# Swapping side chains on a nanobody against a tail terminator

The starting design was a 117-residue nanobody, modelled against a tail terminator protein from Acetobacteraceae. Its three CDR loops lay across the target's strands, while part of its framework met a neighbouring loop.

Target sequence, possibly a single domain: MSDVAFFDTIKDRIAELWAETPVHWPNEQFDEPEPPAPWLLVEMSGDVFGQASIGAGRRRDNLWREGGSLWLHIMVPVGTGEREARRLLREAVDLFVGQEVGDITFGDASIGMGQPGDENGLWHRLSASIDWTRDE

Starting nanobody: QVQLVESGGGLVQPGGSLRLSCAASRSISSIHEVGWYRQAPGKERESVASHFFENLTFYADSVKGRFTISRDNAKNTVYLQMNSLKPEDTAVYYCTTYDVKSNTWSWGQGTQVTVSS

A model of the two together, with the target as the first chain:
Amino acid sequence: MSDVAFFDTIKDRIAELWAETPVHWPNEQFDEPEPPAPWLLVEMSGDVFGQASIGAGRRRDNLWREGGSLWLHIMVPVGTGEREARRLLREAVDLFVGQEVGDITFGDASIGMGQPGDENGLWHRLSASIDWTRDE
Amino acid sequence: QVQLVESGGGLVQPGGSLRLSCAASRSISSIHEVGWYRQAPGKERESVASHFFENLTFYADSVKGRFTISRDNAKNTVYLQMNSLKPEDTAVYYCTTYDVKSNTWSWGQGTQVTVSS
Repeated sequence: MSDVAFFDTIKDRIAELWAETPVHWPNEQFDEPEPPAPWLLVEMSGDVFGQASIGAGRRRDNLWREGGSLWLHIMVPVGTGEREARRLLREAVDLFVGQEVGDITFGDASIGMGQPGDENGLWHRLSASIDWTRDE
Repeated sequence: QVQLVESGGGLVQPGGSLRLSCAASRSISSIHEVGWYRQAPGKERESVASHFFENLTFYADSVKGRFTISRDNAKNTVYLQMNSLKPEDTAVYYCTTYDVKSNTWSWGQGTQVTVSS
């Protein structure tokens, strides 16, 4: 589950640093590029809470750690190969992997191998995930 | 390993509807991507629909507006509602899961859908 402040932080970072493609945000109006061209979808989740601090006898002094995943999806036109998609996905991942953004710490990334088989549409998708944590 | 078992296929007339179900062997609430693929005779498998967290979905252009993917985490089941079926929808339909972190796909055995007069 995403916090509004978390969502705004990711959105602001992409708005500041990403100029390669249009960006689709879930539950927002998005017109796929015409003619077909690459675009990025950003997906977030977070519902893991746990105590991260040493409990030194006072519960109100403990830190709480929220964690989750950031998913990045690059769509490229079917039949145009994977070189551009792989480049764009890596550049998008590099905005976050290993970085601290505000109070969010981004950790390891996993880059997928793409969808198997033929696509029955305009788009071939490559996806990555990046772990994140935030102490409260 | 996630085991997936599809049901609900069959023979249907053009314009008809079917609802496919896919029972999973473990909780799907923690599985980022679930989906449906199909394979017609002599063709490669192709993505039909994908469902991610927060009810984010993708559809092949050929099925947009006619098919709806959903998941019911309480029943541990993925659904594909297929409306306005056409002969070109004839295929074996496979339920899938994907985990990008382990780069692992799981596939069901498939269920046949035949759209014919």

Numbering runs sequentially along each chain, with no antibody scheme. Residues belong to the nanobody unless labelled as the target's.

In CDR1, H32 hydrogen-bonded to target E43 and W71, and E33 formed a salt bridge with target R125. CDR2 laid F52, F53, L56 and F58 over the surface around target L41, W71 and H73. From CDR3, K101 reached target D131.

All structures and binding effects here are model predictions, not experimental findings. Each candidate was built from, and compared with, the best design so far, called the parent sequence.

## S50→L, F53→Y and V100→F

In CDR2, S50 grazed target Q115 and R125, while F53 rested on target W71 and hydrogen-bonded through its backbone to target E43. V100 in CDR3 sat against target S127 and A128.

Predicted affinity decreased sharply, and the model could not place the candidate reliably. All three side chains grew, so crowding was a possible cause. The starting design remained the parent sequence.

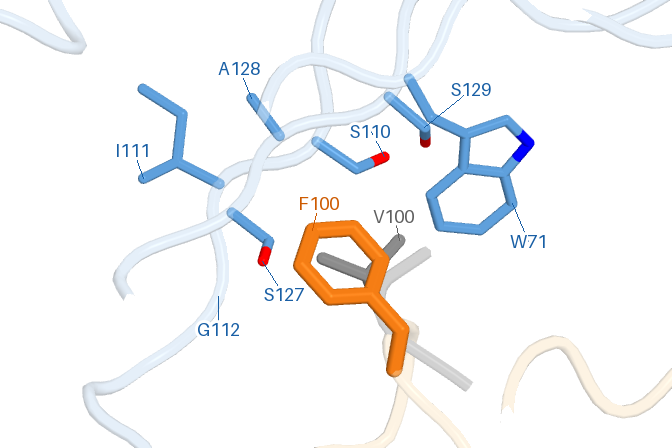
V100→F near target S127, A128 and S129, with the old side chain gray, the new one orange and target residues blue. Dashes in these pictures mark polar contacts in a single prediction; some don't hold up in repeat predictions, and the text doesn't count them.

## F52→R and F53→W

F52 lay against target E43, H73 and R125, and its neighbour F53 covered target W71.

Computed binding went far down, with no dependable pose, and the swaps were dropped. Arginine might have paired with target E43, but it would also have brought positive charge close to target R125. The larger tryptophan ring may have added to the difficulty.

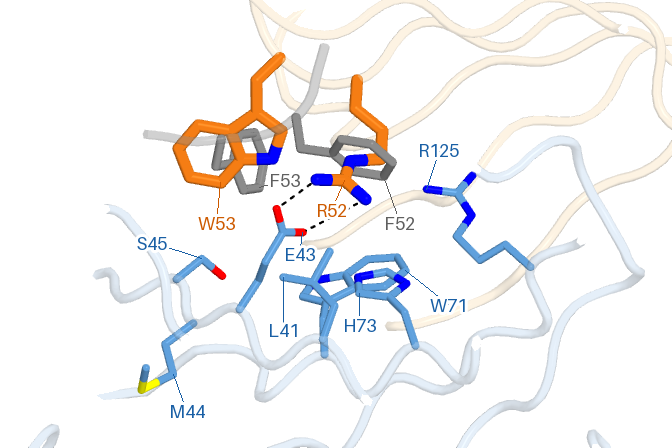
F52→R and F53→W beside target E43, W71, H73 and R125.

## F52→I, F58→L and K101→R

F52 and F58 both touched target R125, and F58 also met target L41. K101 lay along target S129, with a hydrogen bond to target S69 and a salt bridge to target D131.

A large decrease in predicted affinity ruled this candidate out, and its position was uncertain. Two rings disappeared at once, and arginine's broad, flat tip may not have fitted where lysine's amine did. The effects could not be separated.

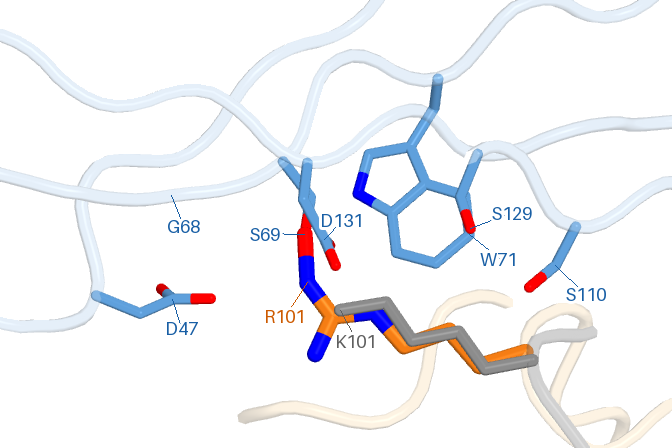
K101→R among target S69, S129 and D131.

## H32→Q, L56→H and N103→T

H32 nestled against its hydrogen-bond partners, target E43 and W71. L56 in CDR2 contacted target L41 and E43, and N103 in CDR3 touched target M113.

Computed binding went down steeply, leaving no trustworthy pose and the parent sequence unchanged. Glutamine can form hydrogen bonds but lacks histidine's flat ring, which may have mattered beside a tryptophan.

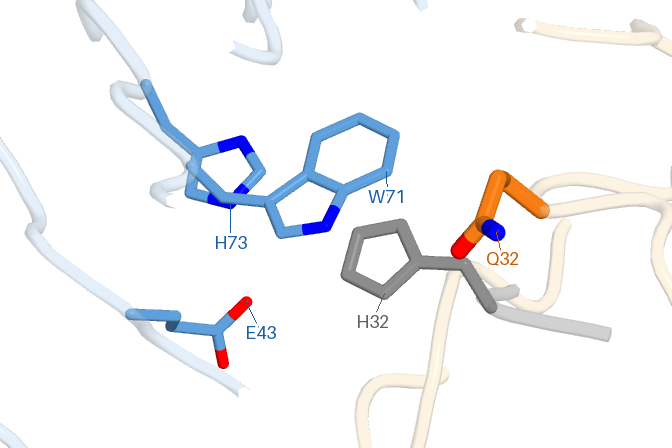
H32→Q next to target E43, W71 and H73.

## E33→D and F52→L

These swaps trimmed two residues that met target R125: E33, its salt-bridge partner, and F52, which also reached target E43 and H73.

Predicted affinity decreased, so neither was kept. D33 preserved the salt bridge, but L52 held on to target H73 alone. Elsewhere, F58 gained contact with target M75 and W105 with target Q115, while K101 lost its hydrogen bond to target S69. Leucine's smaller reach was a plausible cause, though it was not tested alone.

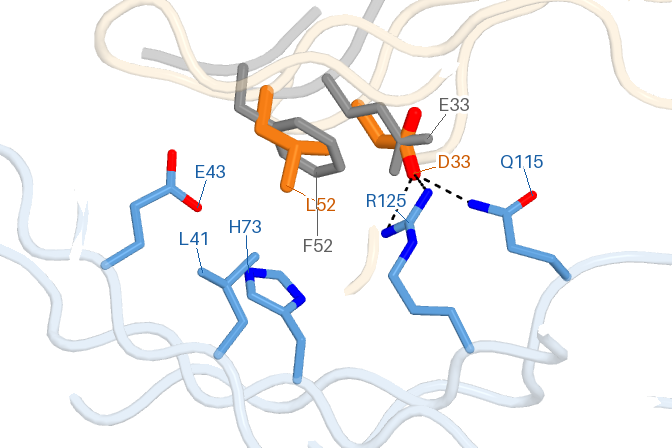
E33→D and F52→L near target E43, H73 and R125.

## L56→I and F58→W

Both original residues leaned on target L41, with L56 also touching target E43 and F58 touching target R125.

Computed binding went down by a wide margin, and the candidate, which had no convincing placement, was set aside. Isoleucine only rearranges leucine's atoms, so the extra bulk of tryptophan seemed the likelier problem.

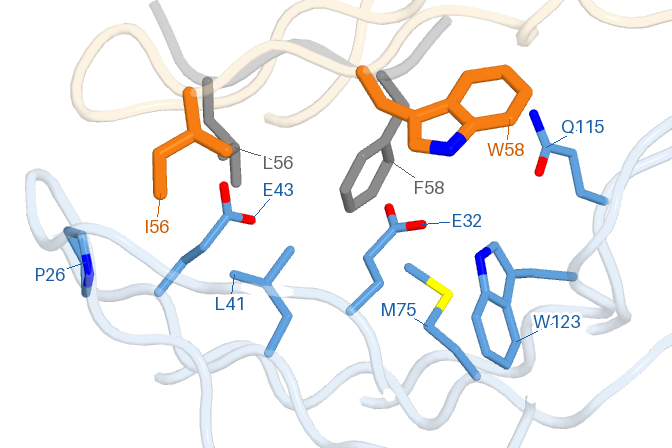
L56→I and F58→W around target P26, L41, E43 and M75.

## H32→Q and E33→Y

This candidate changed adjacent CDR1 residues: H32, bonded to target E43 and W71, and E33, paired with target R125.

Predicted affinity decreased greatly, and the parent sequence stayed. The model gave no firm pose to inspect, but uncharged tyrosine could not have preserved the salt bridge, a likely cost on top of losing histidine's ring.

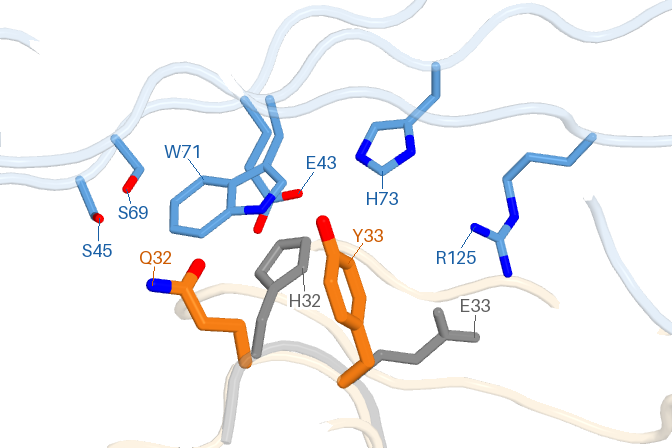
H32→Q and E33→Y overlaid on the parent's pose, near target E43, W71 and R125.

## S50→K, F53→I and Y98→V

S50 only brushed target Q115 and R125, and Y98 in CDR3 was similarly light on target G112 and M113. F53 sat more firmly on target W71.

Computed binding went sharply down, the placement became unreliable, and the swaps were discarded. A lysine at 50 may have been repelled by target R125.

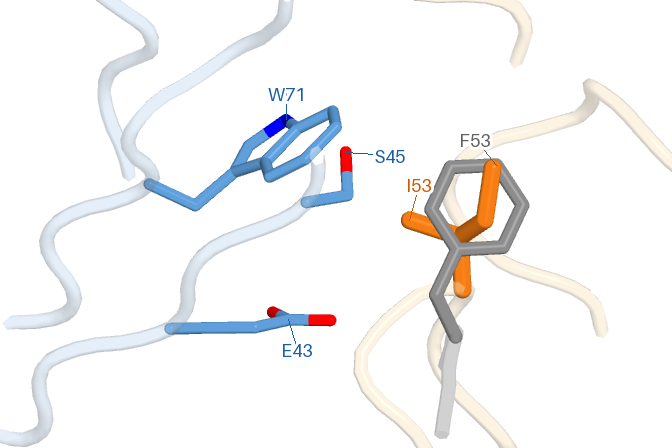
F53→I overlaid on the parent's pose, beside target E43, S45 and W71.

## S50→F, F53→R and Y98→N

The same positions took different side chains: S50 near target R125, F53 on target W71, and Y98 at the edge of target M113.

Predicted affinity decreased, and the parent sequence was retained. F50 settled against target Q115, but R53 merely skimmed target D47 and N98 found no lasting partner. New hydrogen bonds joined Y37 to the backbone of target P116 and S47 to target Q115, and E54 met target S45. These gains apparently did not offset losing position 53's hold on target E43 and W71, along with H32's packing against target E43.

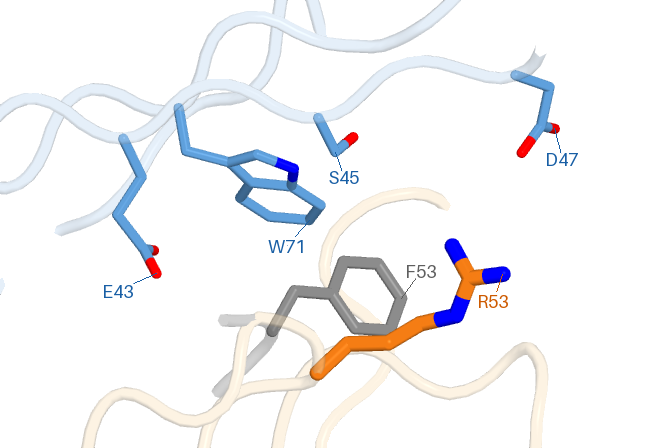
F53→R with target E43, S45, D47 and W71.

## H32→K, F58→N and N103→P

Each CDR received a swap. H32 had engaged target E43 and W71, F58 target L41 and R125, and N103 target M113.

Computed binding went down heavily, with the pose left unresolved, and nothing was carried forward. Polar asparagine was probably a poor neighbour for target L41, and proline may have distorted CDR3.

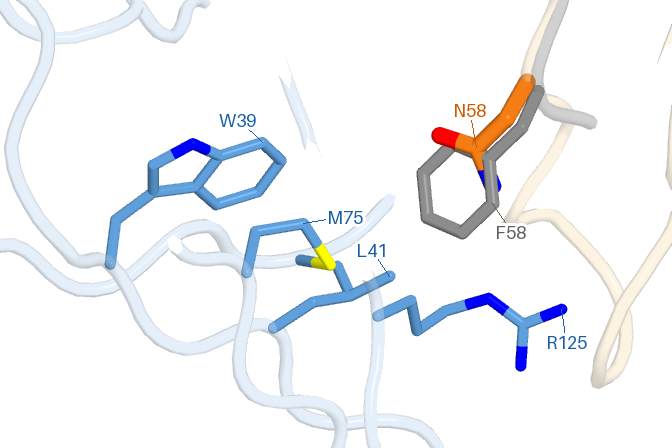
F58→N overlaid on the parent's pose, among target W39, L41, M75 and R125.

## F52→L, K101→R and N103→R

F52 spanned target E43, H73 and R125. In CDR3, K101 was paired with target D131 and N103 lay against target M113.

The decrease in predicted affinity was large, and the candidate was rejected without a credible pose. F52→L had kept a pose when combined with E33→D, which suggested that one or both arginines contributed to this steeper loss.

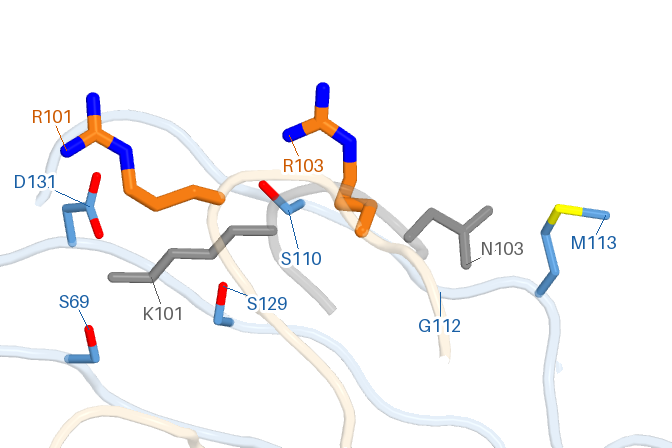
K101→R and N103→R overlaid on the parent's pose, near target S69, M113 and D131.

## F58→L and W105→E

F58 contacted target L41 and R125, while W105 in CDR3 rested on target P116.

Computed binding went up, and this candidate became the parent sequence. L58 kept target L41 but left target R125, and E105 only grazed target P116. Elsewhere, L56 gained target P26 and Y98 gained target Q115, although D61 came near the like-charged target E32.

The swapped residues themselves lost contact, so their interactions did not explain the gain. Removing bulk may have let neighbours settle closer. F58→L had also appeared in an earlier, sharply weaker-predicted candidate, so its companions probably mattered.

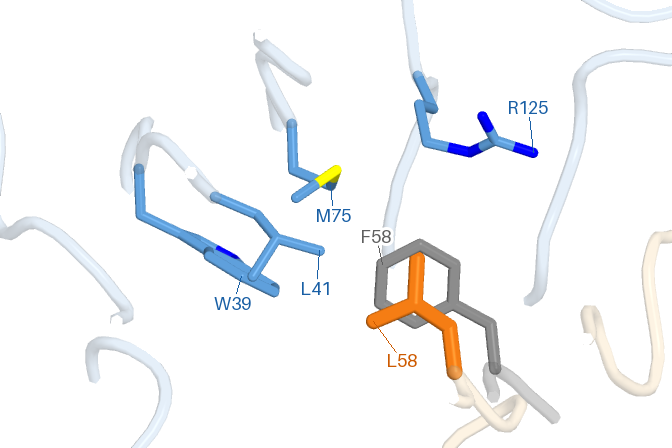
F58→L among target W39, L41, M75 and R125.

## S50→L, F53→V and L56→I

In the new parent sequence, S50 just reached target R125, and F53 had only a faint hold on target E43 and W71. L56 lay against target P26 and E43.

Predicted affinity increased, and all three swaps joined the parent sequence. The nanobody shifted on the target. L50 pressed against target L122 and R125, V53 regained contact with target W71 and the backbone hydrogen bond to target E43, and I56 met target H24, P26 and L41.

H32 traded target E43 for target H73. In the framework, Y37 left target P116 to hydrogen-bond with target R125, and S47 formed a backbone hydrogen bond with target D118.

Leucine probably filled space that serine left empty, while compact valine may have let CDR2 approach more closely. No swap could take sole credit. S50→L and L56→I had each appeared in rejected candidates, with different partners and a different parent.

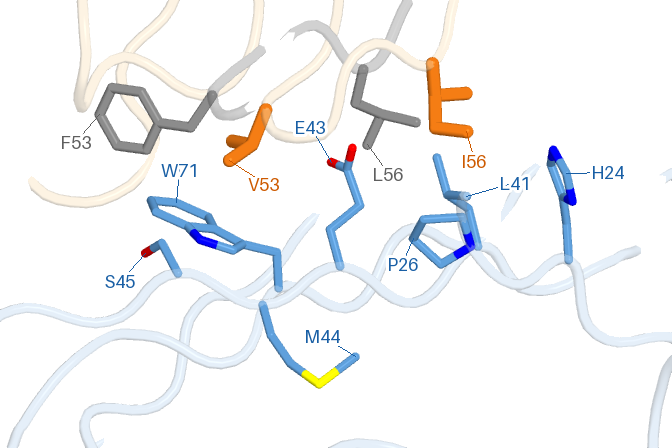
F53→V and L56→I beside target H24, P26, L41, E43 and W71.

## Y59→P and N103→S

Y59 in CDR2 lightly touched target L122, and N103 still rested on target M113.

Computed binding went down sharply and the pose became uncertain, so the parent sequence stood. Proline lacks a backbone NH and may have disrupted the strand carrying L58. Serine may also have been too short to reach target M113.

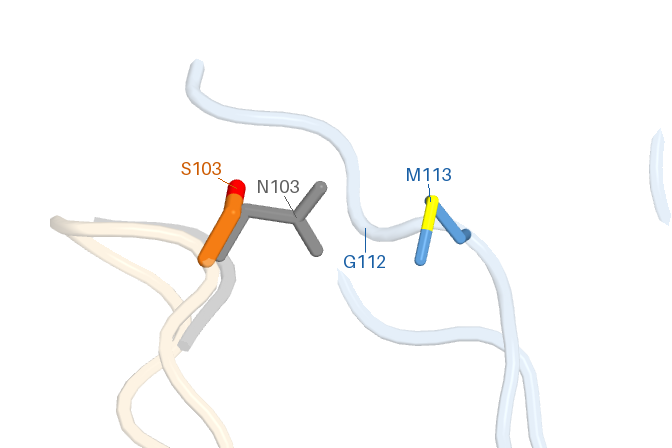
N103→S overlaid on the parent's pose, near target G112 and M113.

## S30→P, L50→D and L58→G

S30 in CDR1 skimmed target W71. L50 contacted target L122 and R125, and L58 now sat among target W39, M75 and L122.

Predicted affinity decreased steeply, with no reliable placement, and the swaps were dropped. Aspartate might have paired with target R125, but removing both leucines probably left a gap over this hydrophobic patch.

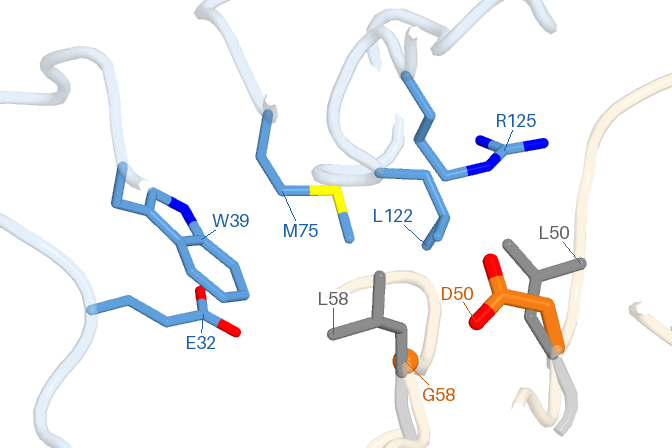
L50→D and L58→G overlaid on the parent's pose, among target W39, M75, L122 and R125.

## H32→I and N103→F

H32 now lay against target W71, H73 and S127, while N103 touched target M113.

Computed binding went far down, and the model could not settle on a pose. The parent sequence was kept. Branched isoleucine may have fitted poorly against the target's rings, or phenylalanine may have been too large at 103.

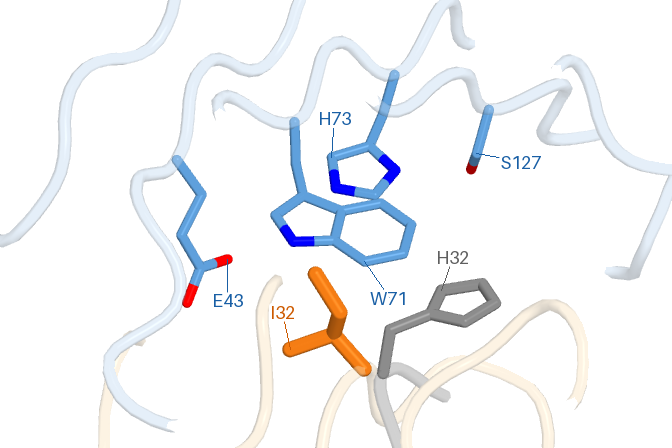
H32→I next to target E43, W71, H73 and S127.

## What this target wants from a binder

The best design carried S50→L, F53→V, L56→I, F58→L and W105→E. Its predicted affinity increased greatly over the start, and its interface was modelled with confidence.

Final nanobody: QVQLVESGGGLVQPGGSLRLSCAASRSISSIHEVGWYRQAPGKERESVALHFVENITLYADSVKGRFTISRDNAKNTVYLQMNSLKPEDTAVYYCTTYDVKSNTESWGQGTQVTVSS

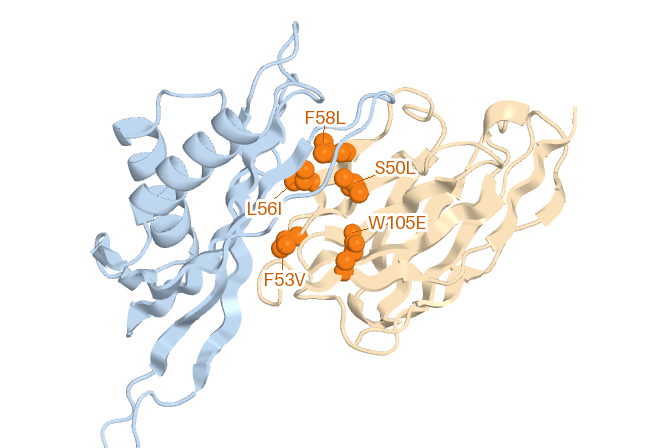
The final complex, with the target pale blue, the nanobody pale orange and side chains that differ from the start as orange spheres.

The predictions favored a largely aliphatic CDR2 around one retained ring. F52 covered target L41, H73 and M75. Around it, L50 and L58 shared target L122, V53 met target W71, and I56 reached target H24 and P26.

Polar contacts framed this core. Target R125 took a salt bridge from E33 and a hydrogen bond from Y37, and target D131 paired with K101. The backbones of V53 and E54 bonded to target E43, and Y98 bonded to the backbone of target M113. On the target's loop, D118 engaged the nanobody's S47, and N120 engaged its D61 and S62.

The models also favored keeping histidine at 32, an acid at 33, phenylalanine at 52, lysine at 101 and asparagine at 103. They disfavored candidates with charge at 50, larger side chains at 53, tryptophan, asparagine or glycine at 58, or new prolines. Every swap was made alongside others, so these predicted preferences are firmer for combinations than for any single position.